The surface our antibody covers is mostly helical, with leucine and isoleucine side chains lying beside glutamates, and with loops that leave backbone groups open for hydrogen bonding. It belongs to an iron-sulfur cluster assembly protein from an unclassified member of Candidatus Peregrinibacteria.

Here is the target: MSVYREDIIDLYKNPLNQREIQTPDIAHSGANVLCGDRVRIYLKLADNDDGKIVADASFNGEGCAISIAAASLLTEEIKGMKLEDVLGMNTESMLGILGLTLGPARIKCGVLCLETVQEGIRKVK

And here is our starting antibody Fv: VH: EVQLQQSGAELVKPGASVKISCKASGYTFTTYAMNWVKQSRGKSLEWIGYIYPLLSYINYNQRFKGKATLTVDKSSSTAYIQLNSLTSEDSAVYYCARRSRPILGPMAYWGQGTSVTVSS VL: DIVMTQTTSSLSASLGDRVTISCRASQDISNKLNWYQQKPDGTVKLLLYYASRLQSGVPSRFSGSGSGTDYSLTISNLEPEDIATYYCQQSNVFTSTFGGGTKLEIK

Computed backbone of the complex, before any changes:
Amino acid sequence: MSVYREDIIDLYKNPLNQREIQTPDIAHSGANVLCGDRVRIYLKLADNDDGKIVADASFNGEGCAISIAAASLLTEEIKGMKLEDVLGMNTESMLGILGLTLGPARIKCGVLCLETVQEGIRKVK
Amino acid sequence: EVQLQQSGAELVKPGASVKISCKASGYTFTTYAMNWVKQSRGKSLEWIGYIYPLLSYINYNQRFKGKATLTVDKSSSTAYIQLNSLTSEDSAVYYCARRSRPILGPMAYWGQGTSVTVSS
Amino acid sequence: DIVMTQTTSSLSASLGDRVTISCRASQDISNKLNWYQQKPDGTVKLLLYYASRLQSGVPSRFSGSGSGTDYSLTISNLEPEDIATYYCQQSNVFTSTFGGGTKLEIK
Repeated sequence: MSVYREDIIDLYKNPLNQREIQTPDIAHSGANVLCGDRVRIYLKLADNDDGKIVADASFNGEGCAISIAAASLLTEEIKGMKLEDVLGMNTESMLGILGLTLGPARIKCGVLCLETVQEGIRKVK
Repeated sequence: EVQLQQSGAELVKPGASVKISCKASGYTFTTYAMNWVKQSRGKSLEWIGYIYPLLSYINYNQRFKGKATLTVDKSSSTAYIQLNSLTSEDSAVYYCARRSRPILGPMAYWGQGTSVTVSS
Repeated sequence: DIVMTQTTSSLSASLGDRVTISCRASQDISNKLNWYQQKPDGTVKLLLYYASRLQSGVPSRFSGSGSGTDYSLTISNLEPEDIATYYCQQSNVFTSTFGGGTKLEIK
């Protein structure tokens, strides 16, 4: 297990939003076969004048510190976002959320949660 | 409404330190990162870094590592930037700014700015 | 770092005019281009974000366009309160960078 920044390790040990939403509007699972990371994303949606927004977001997952930290920060970031804006996020968005530079192998760990959220949104449409 | 109120102007000597405050109101302070931006006279804006108060999660622009230290006081909803080993190149207006999202997005809310003048 | 270039540092225009301010990125920023207004007293506010989205409370005479590396801000029907410096900023990466600014004067 790599030891990087203390705040990443703290977030890995005490993740934000690591919980199940009981009646989610979206529940979707994803996995990264290269590193064995797994995540399940839960979203609760609400309507406003401009369309649907993320009212609550949470996850459960197992994996490396990067994947858990990414899921924690992403689920906090997307609360209140329009679904179309969540679908517009990309790898640069996740690197911005993490505040890290990641090599090719680690990028997959960092984006798994975003890809899982986006896949979940697309399937409900 | 979101408001960011900064401490007043500072006149300091070279080699000293200064600490600028940014008191936030109108939102849940702990769930949005506070950004800091520098503007030297006649120059553009430079992003210094942010602190995410919920976790004390901090990211610095590499150019400001060692120069700037970001902290928060959650109980008073106040963010701070401390500038160390001041030189004339640190003379600038310093802004706090909050983005539209917890970490990403445009800087939707700005403090009024704090002028720091370093003179011998 | 992504370099943001505003080649025009200063503009003079008359009330009621239409002005356009340009901004170029050193690489594709996927429309994550924001515009800020800094008044002479130093106050800064967001005008537009993600190239063309208007911030709440900003008059509709402000508009933005562009994609890839080339972006512009247009002010139609120029008013006295529009005396300010306008900065573009990319937020495509977390080390956000700003353009050099374009100062607008009414003449």

Residues are numbered sequentially along each chain, rather than by an antibody scheme. Every structure we discuss is a computed prediction, and every outcome comes from scoring its interface, with nothing measured in the lab. Each mutant is compared with the best design so far, which we call the parent.

We begin in CDR-H3, with heavy-chain R101I and P102V. The mutant scores below the parent. Heavy-chain Arg101 normally hydrogen-bonds to the backbone of target Lys79 and lies against Met81, while its neighbour Pro102 rests on target Glu77. Isoleucine cannot make that side-chain bond, and valine lacks proline's stiffening ring. Either could matter, but the mutant cannot be placed reliably on the target.

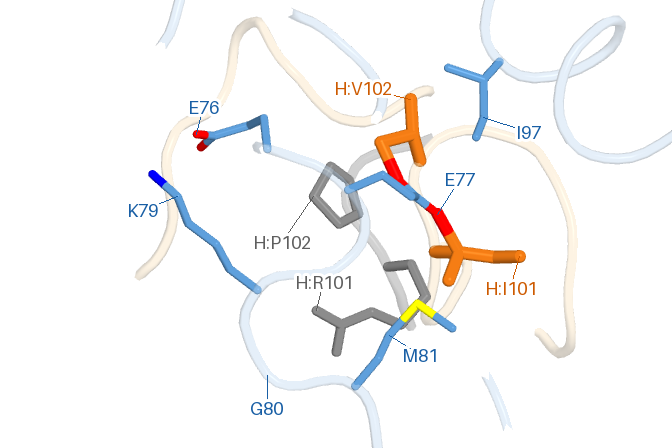
Heavy-chain R101I and P102V near target Glu77, Lys79 and Met81, with old side chains gray, new ones orange and target residues blue. Only one of the repeated predictions is pictured each time, with dashes for its possible hydrogen bonds; the text goes by what most predictions agree on, which may be fewer bonds.

In CDR-H2, heavy-chain Y52D with Y57W gives a predicted loss. The parent's Tyr52 touches target Leu73, and its Tyr57 hydrogen-bonds to target Arg5 and the Leu98 backbone while contacting Asp7, Ile8 and Leu73. A charge beside leucine, or a bulkier ring without the hydroxyl, might upset this arrangement, though the new contacts are uncertain.

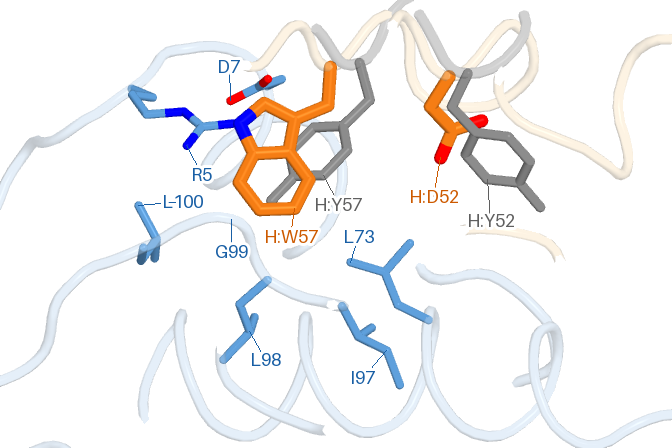
Heavy-chain Y52D and Y57W, laid onto the parent's pose, near target Arg5, Asp7, Leu73 and Leu98.

Now take heavy-chain L54N with P102V. This pair is predicted to bind more weakly. It replaces the CDR-H2 leucine touching target Leu16 with a polar amide, and again removes the proline beside target Glu77. No trustworthy complex emerges, and we cannot divide the blame.

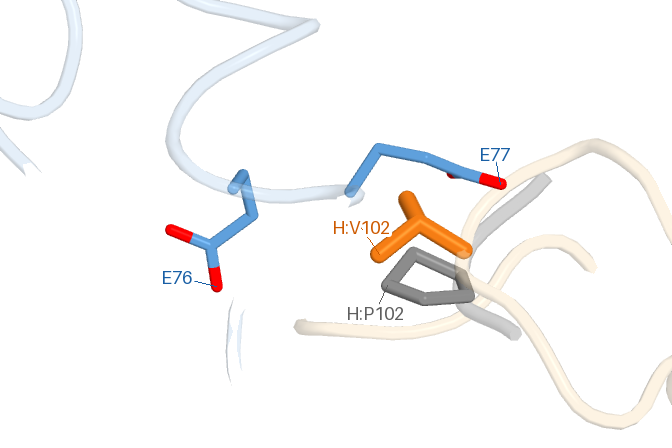
Heavy-chain P102V, laid onto the parent's pose, beside target Glu76 and Glu77.

Heavy-chain Y52R with R101M also scores below the parent. We give up the ring against target Leu73 and the side chain that bonds to target Lys79. The prediction leaves the replacements' positions unsettled, so neither substitution can be judged alone.

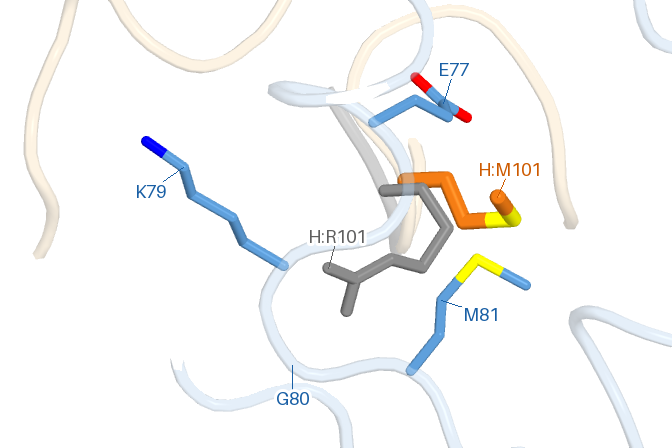
Heavy-chain R101M, laid onto the parent's pose, near target Glu77, Lys79 and Met81.

In CDR-H1, heavy-chain T30R brings a predicted gain. Neither threonine nor arginine keeps a contact with the target here. Elsewhere, heavy-chain Tyr52 and Tyr57 lose touch with target Leu73, and Tyr57 also leaves target Ile8. The contacts do not explain the gain, but this mutant becomes the parent.

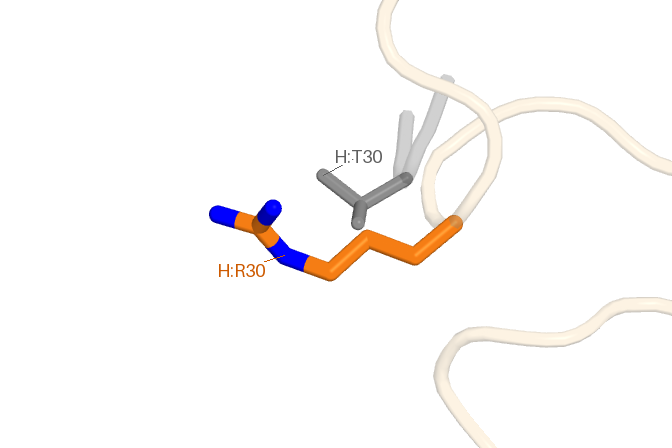
Heavy-chain T30R, with no target residue close enough to draw.

Back in CDR-H2, heavy-chain L55Y is predicted to bind far worse. The parent's leucine sits against target Leu11, a simple hydrophobic pairing. A larger ring with a polar tip may fit poorly there, although we have no dependable structure to confirm it.

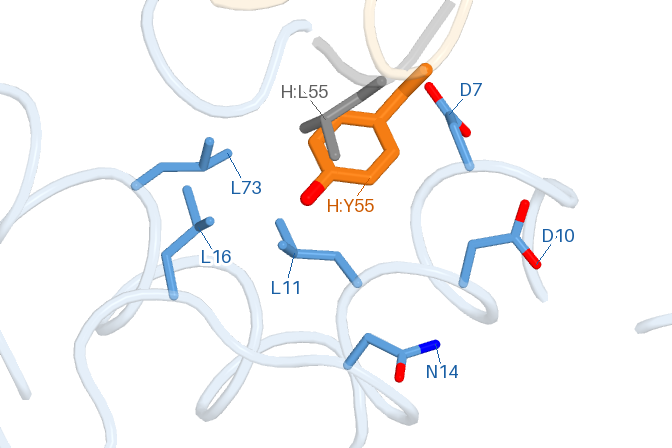
Heavy-chain L55Y near target Asp7, Asp10, Leu11 and Leu16.

Light-chain V93I, in CDR-L3, scores level with the parent. Both side chains touch target Glu92, so the extra carbon seems to add little. Heavy-chain Leu55 picks up target Leu73, while heavy-chain Leu104 lets go of target Gly96. We keep the valine.

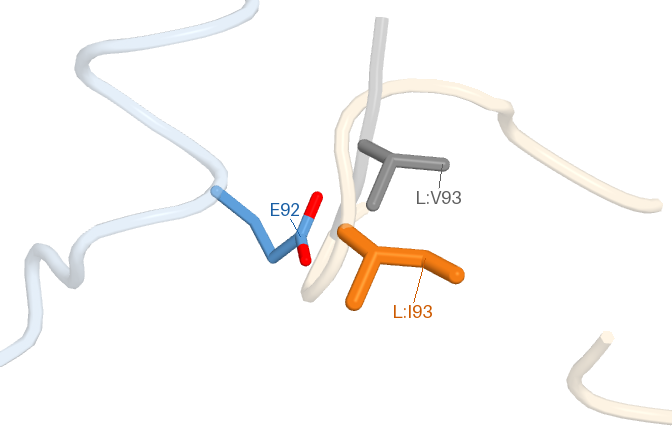
Light-chain V93I beside target Glu92.

Heavy-chain Y50T in CDR-H2, together with light-chain F94R in CDR-L3, leaves predicted binding about the same. The threonine loses tyrosine's hydrogen bond to the backbone of target Gly96. The arginine trades phenylalanine's contact with Gly96 for one with Gly99 and a bond to the target's Ile97 backbone, but it brings positive charge close to target Arg5. Heavy-chain Leu55 and Ile103 also reach target Leu73. These changes may cancel, and the parent stays.

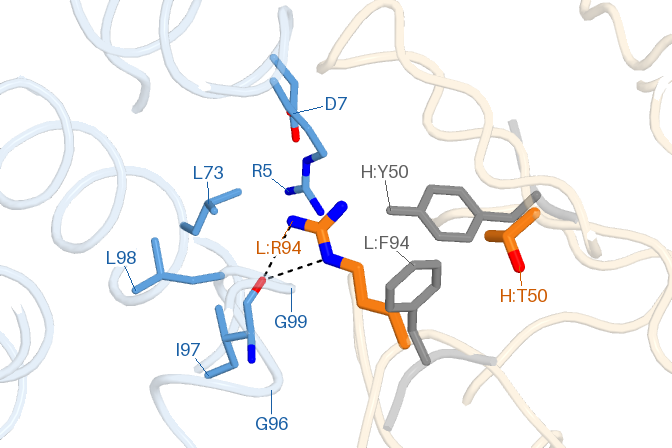
Light-chain F94R and heavy-chain Y50T, with the parent laid onto the new pose, near target Arg5, Gly96, Ile97 and Gly99.

What about heavy-chain R101D on its own? It gives a large predicted loss. In this parent, the arginine hydrogen-bonds to the backbones of target Glu77 and Lys79 and leans on Met81. Aspartate is short, cannot donate such bonds, and would put negative charge near a glutamate. Its placement is uncertain, but this single substitution suggests that losing Arg101 also hurt the earlier pairs.

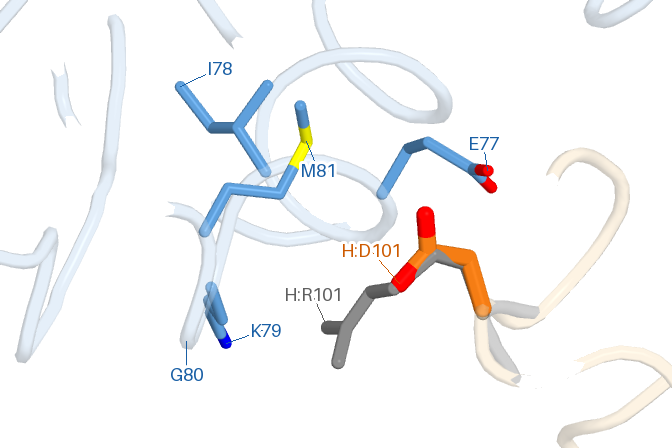
Heavy-chain R101D, laid onto the parent's pose, near target Glu77, Lys79 and Met81.

Heavy-chain Y57Q with I103L scores far below the parent. The parent's Tyr57 now hydrogen-bonds to target Arg5 and the Gly99 backbone and touches Asp7. Its Ile103, in CDR-H3, meets target Ile97 and bonds through its own backbone to target Glu77. Leucine is a mild change, so we might suspect the lost ring, but the mutant has no convincing bound arrangement to inspect.

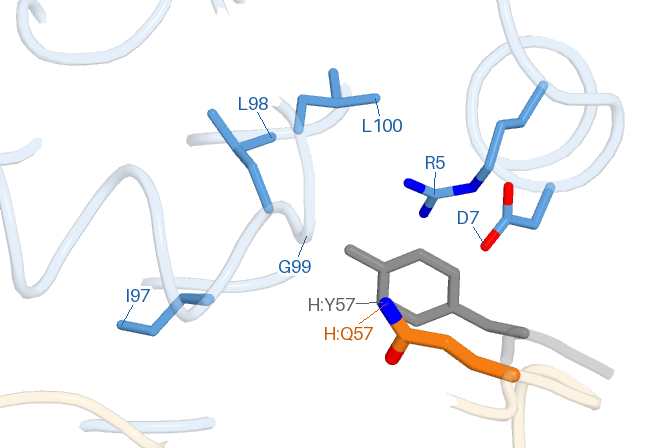
Heavy-chain Y57Q near target Arg5, Asp7 and Gly99.

Combining heavy-chain L55Y and I103R gives a predicted loss. The tyrosine keeps target Leu11 and adds Asp7 and Asp10. The arginine retains the contacts with target Glu77 and Ile97, adding Leu73 and a bond to the Ile97 backbone. However, it approaches target Arg5, and heavy-chain Leu104 loses target Gly96. Charge repulsion or an ill-suited tyrosine may outweigh the added contacts.

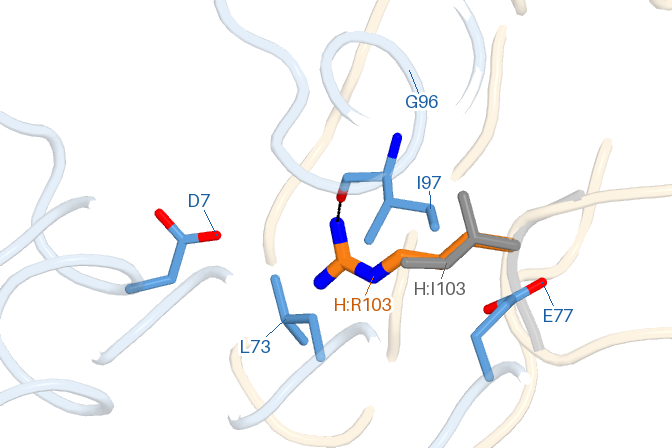
Heavy-chain I103R near target Leu73, Glu77 and Ile97.

With heavy-chain Y57F and I103L, the antibody is predicted to bind more tightly. Phenylalanine gives up tyrosine's hydrogen bonds and settles against target Asp7, Ile8, Leu11 and Leu73, a largely hydrophobic patch. The leucine keeps isoleucine's contacts. Meanwhile, light-chain Asn92 gains a hydrogen bond to target Asn90, and heavy-chain Leu104 loses target Gly96. The glutamine mutant also carries I103L, so phenylalanine is clearly preferred to glutamine here, although the gain over the parent belongs to the pair. We carry both forward.

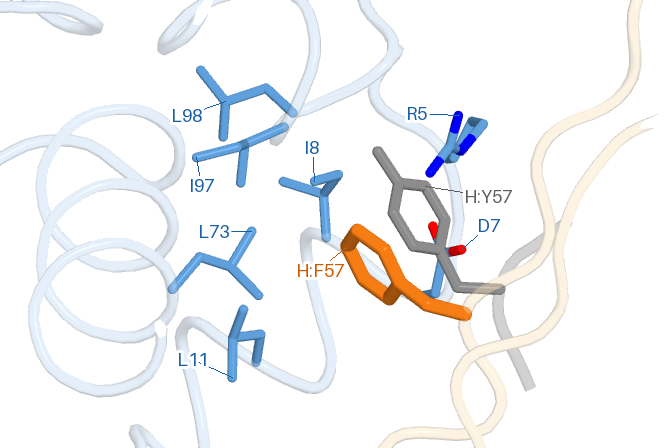
Heavy-chain Y57F near target Asp7, Ile8, Leu11 and Leu73.

Light-chain T95S, in CDR-L3, is predicted to bind far more weakly. Neither residue touches the target consistently, yet heavy-chain Leu55 loses target Leu16, and heavy-chain Asn59 loses its hydrogen bond to target Arg5. Perhaps threonine's methyl group supports the loop or the pairing of the chains; its own contacts offer no explanation.

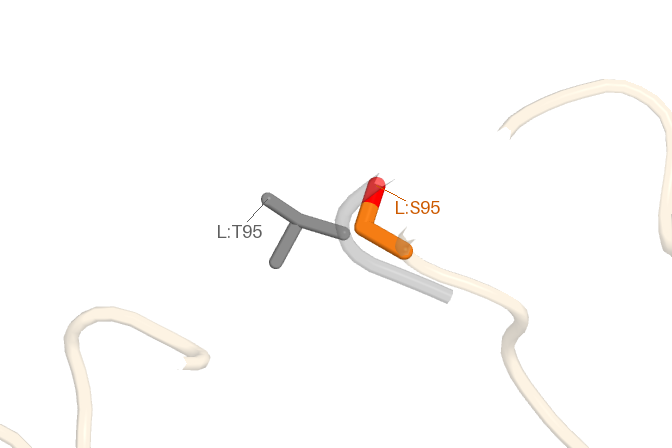
Light-chain T95S, with no target residue close enough to draw.

Heavy-chain Y52R in CDR-H2, with R99H in CDR-H3, scores far above the parent. Where the tyrosine touches target Leu73 in this parent, the arginine lies along target Ile97 and hydrogen-bonds to the Gly96 and Ile97 backbones. Carbonyls near a helix end are plausible partners for its positive charge. Neither residue at heavy-chain position 99 holds a target contact. The antibody also shifts: heavy-chain Leu55, Phe57 and Pro102 gain target Asp7, Gly99 and Glu76 respectively, while heavy-chain Leu54 and Leu55 leave target Leu16, and Leu55 leaves target Leu11. Since Y52R also appears in a losing pair, its value may depend on context, and R99H may contribute. We keep both.

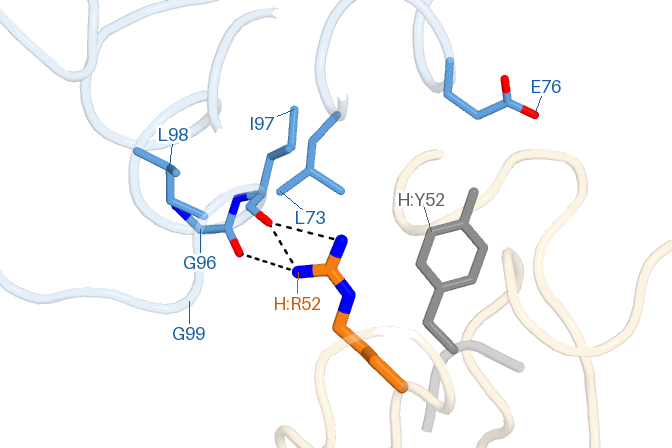
Heavy-chain Y52R near target Leu73, Gly96 and Ile97.

That mutant is our best design, carrying heavy-chain T30R, Y52R, Y57F, R99H and I103L. It is predicted to bind far better than the starting antibody, and its interface is modelled with confidence.

Here is its sequence: VH: EVQLQQSGAELVKPGASVKISCKASGYTFRTYAMNWVKQSRGKSLEWIGYIRPLLSFINYNQRFKGKATLTVDKSSSTAYIQLNSLTSEDSAVYYCARHSRPLLGPMAYWGQGTSVTVSS VL: DIVMTQTTSSLSASLGDRVTISCRASQDISNKLNWYQQKPDGTVKLLLYYASRLQSGVPSRFSGSGSGTDYSLTISNLEPEDIATYYCQQSNVFTSTFGGGTKLEIK

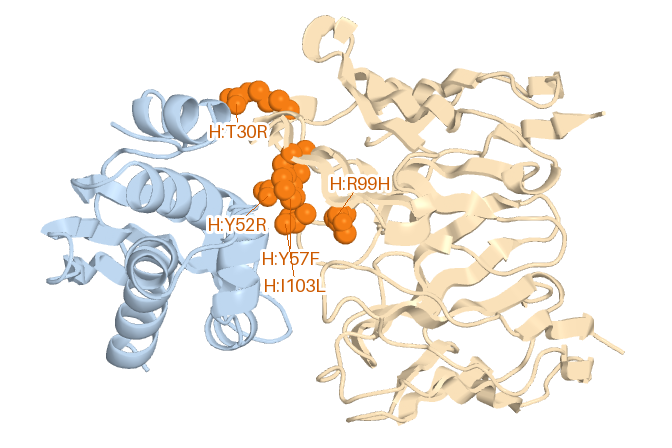
The final complex, with the target pale blue, the binder pale orange and side chains that differ from the start as orange spheres.

So what does this target want? The predictions favor a CDR-H3 that presents the backbone of heavy-chain positions 103 and 104 to target Glu77, with an aliphatic side chain against target Ile97 and heavy-chain Arg101 kept beside target Met81. In CDR-H2, they favor leucine at 55, phenylalanine at 57 alongside Leu103, and arginine at 52, alongside His99, reaching the target's Gly96 and Ile97 backbones. Light-chain Arg53, never varied, supplies salt bridges to target Glu84 and Asp85, while light-chain Phe94 covers target Ser93 and Gly96.

They also favor heavy-chain Arg30 and light-chain Thr95, even without steady target contacts. They argue against aspartate at heavy-chain 101, tyrosine at 55 and glutamine at 57, and, more tentatively, against placing new positive charge beside target Arg5.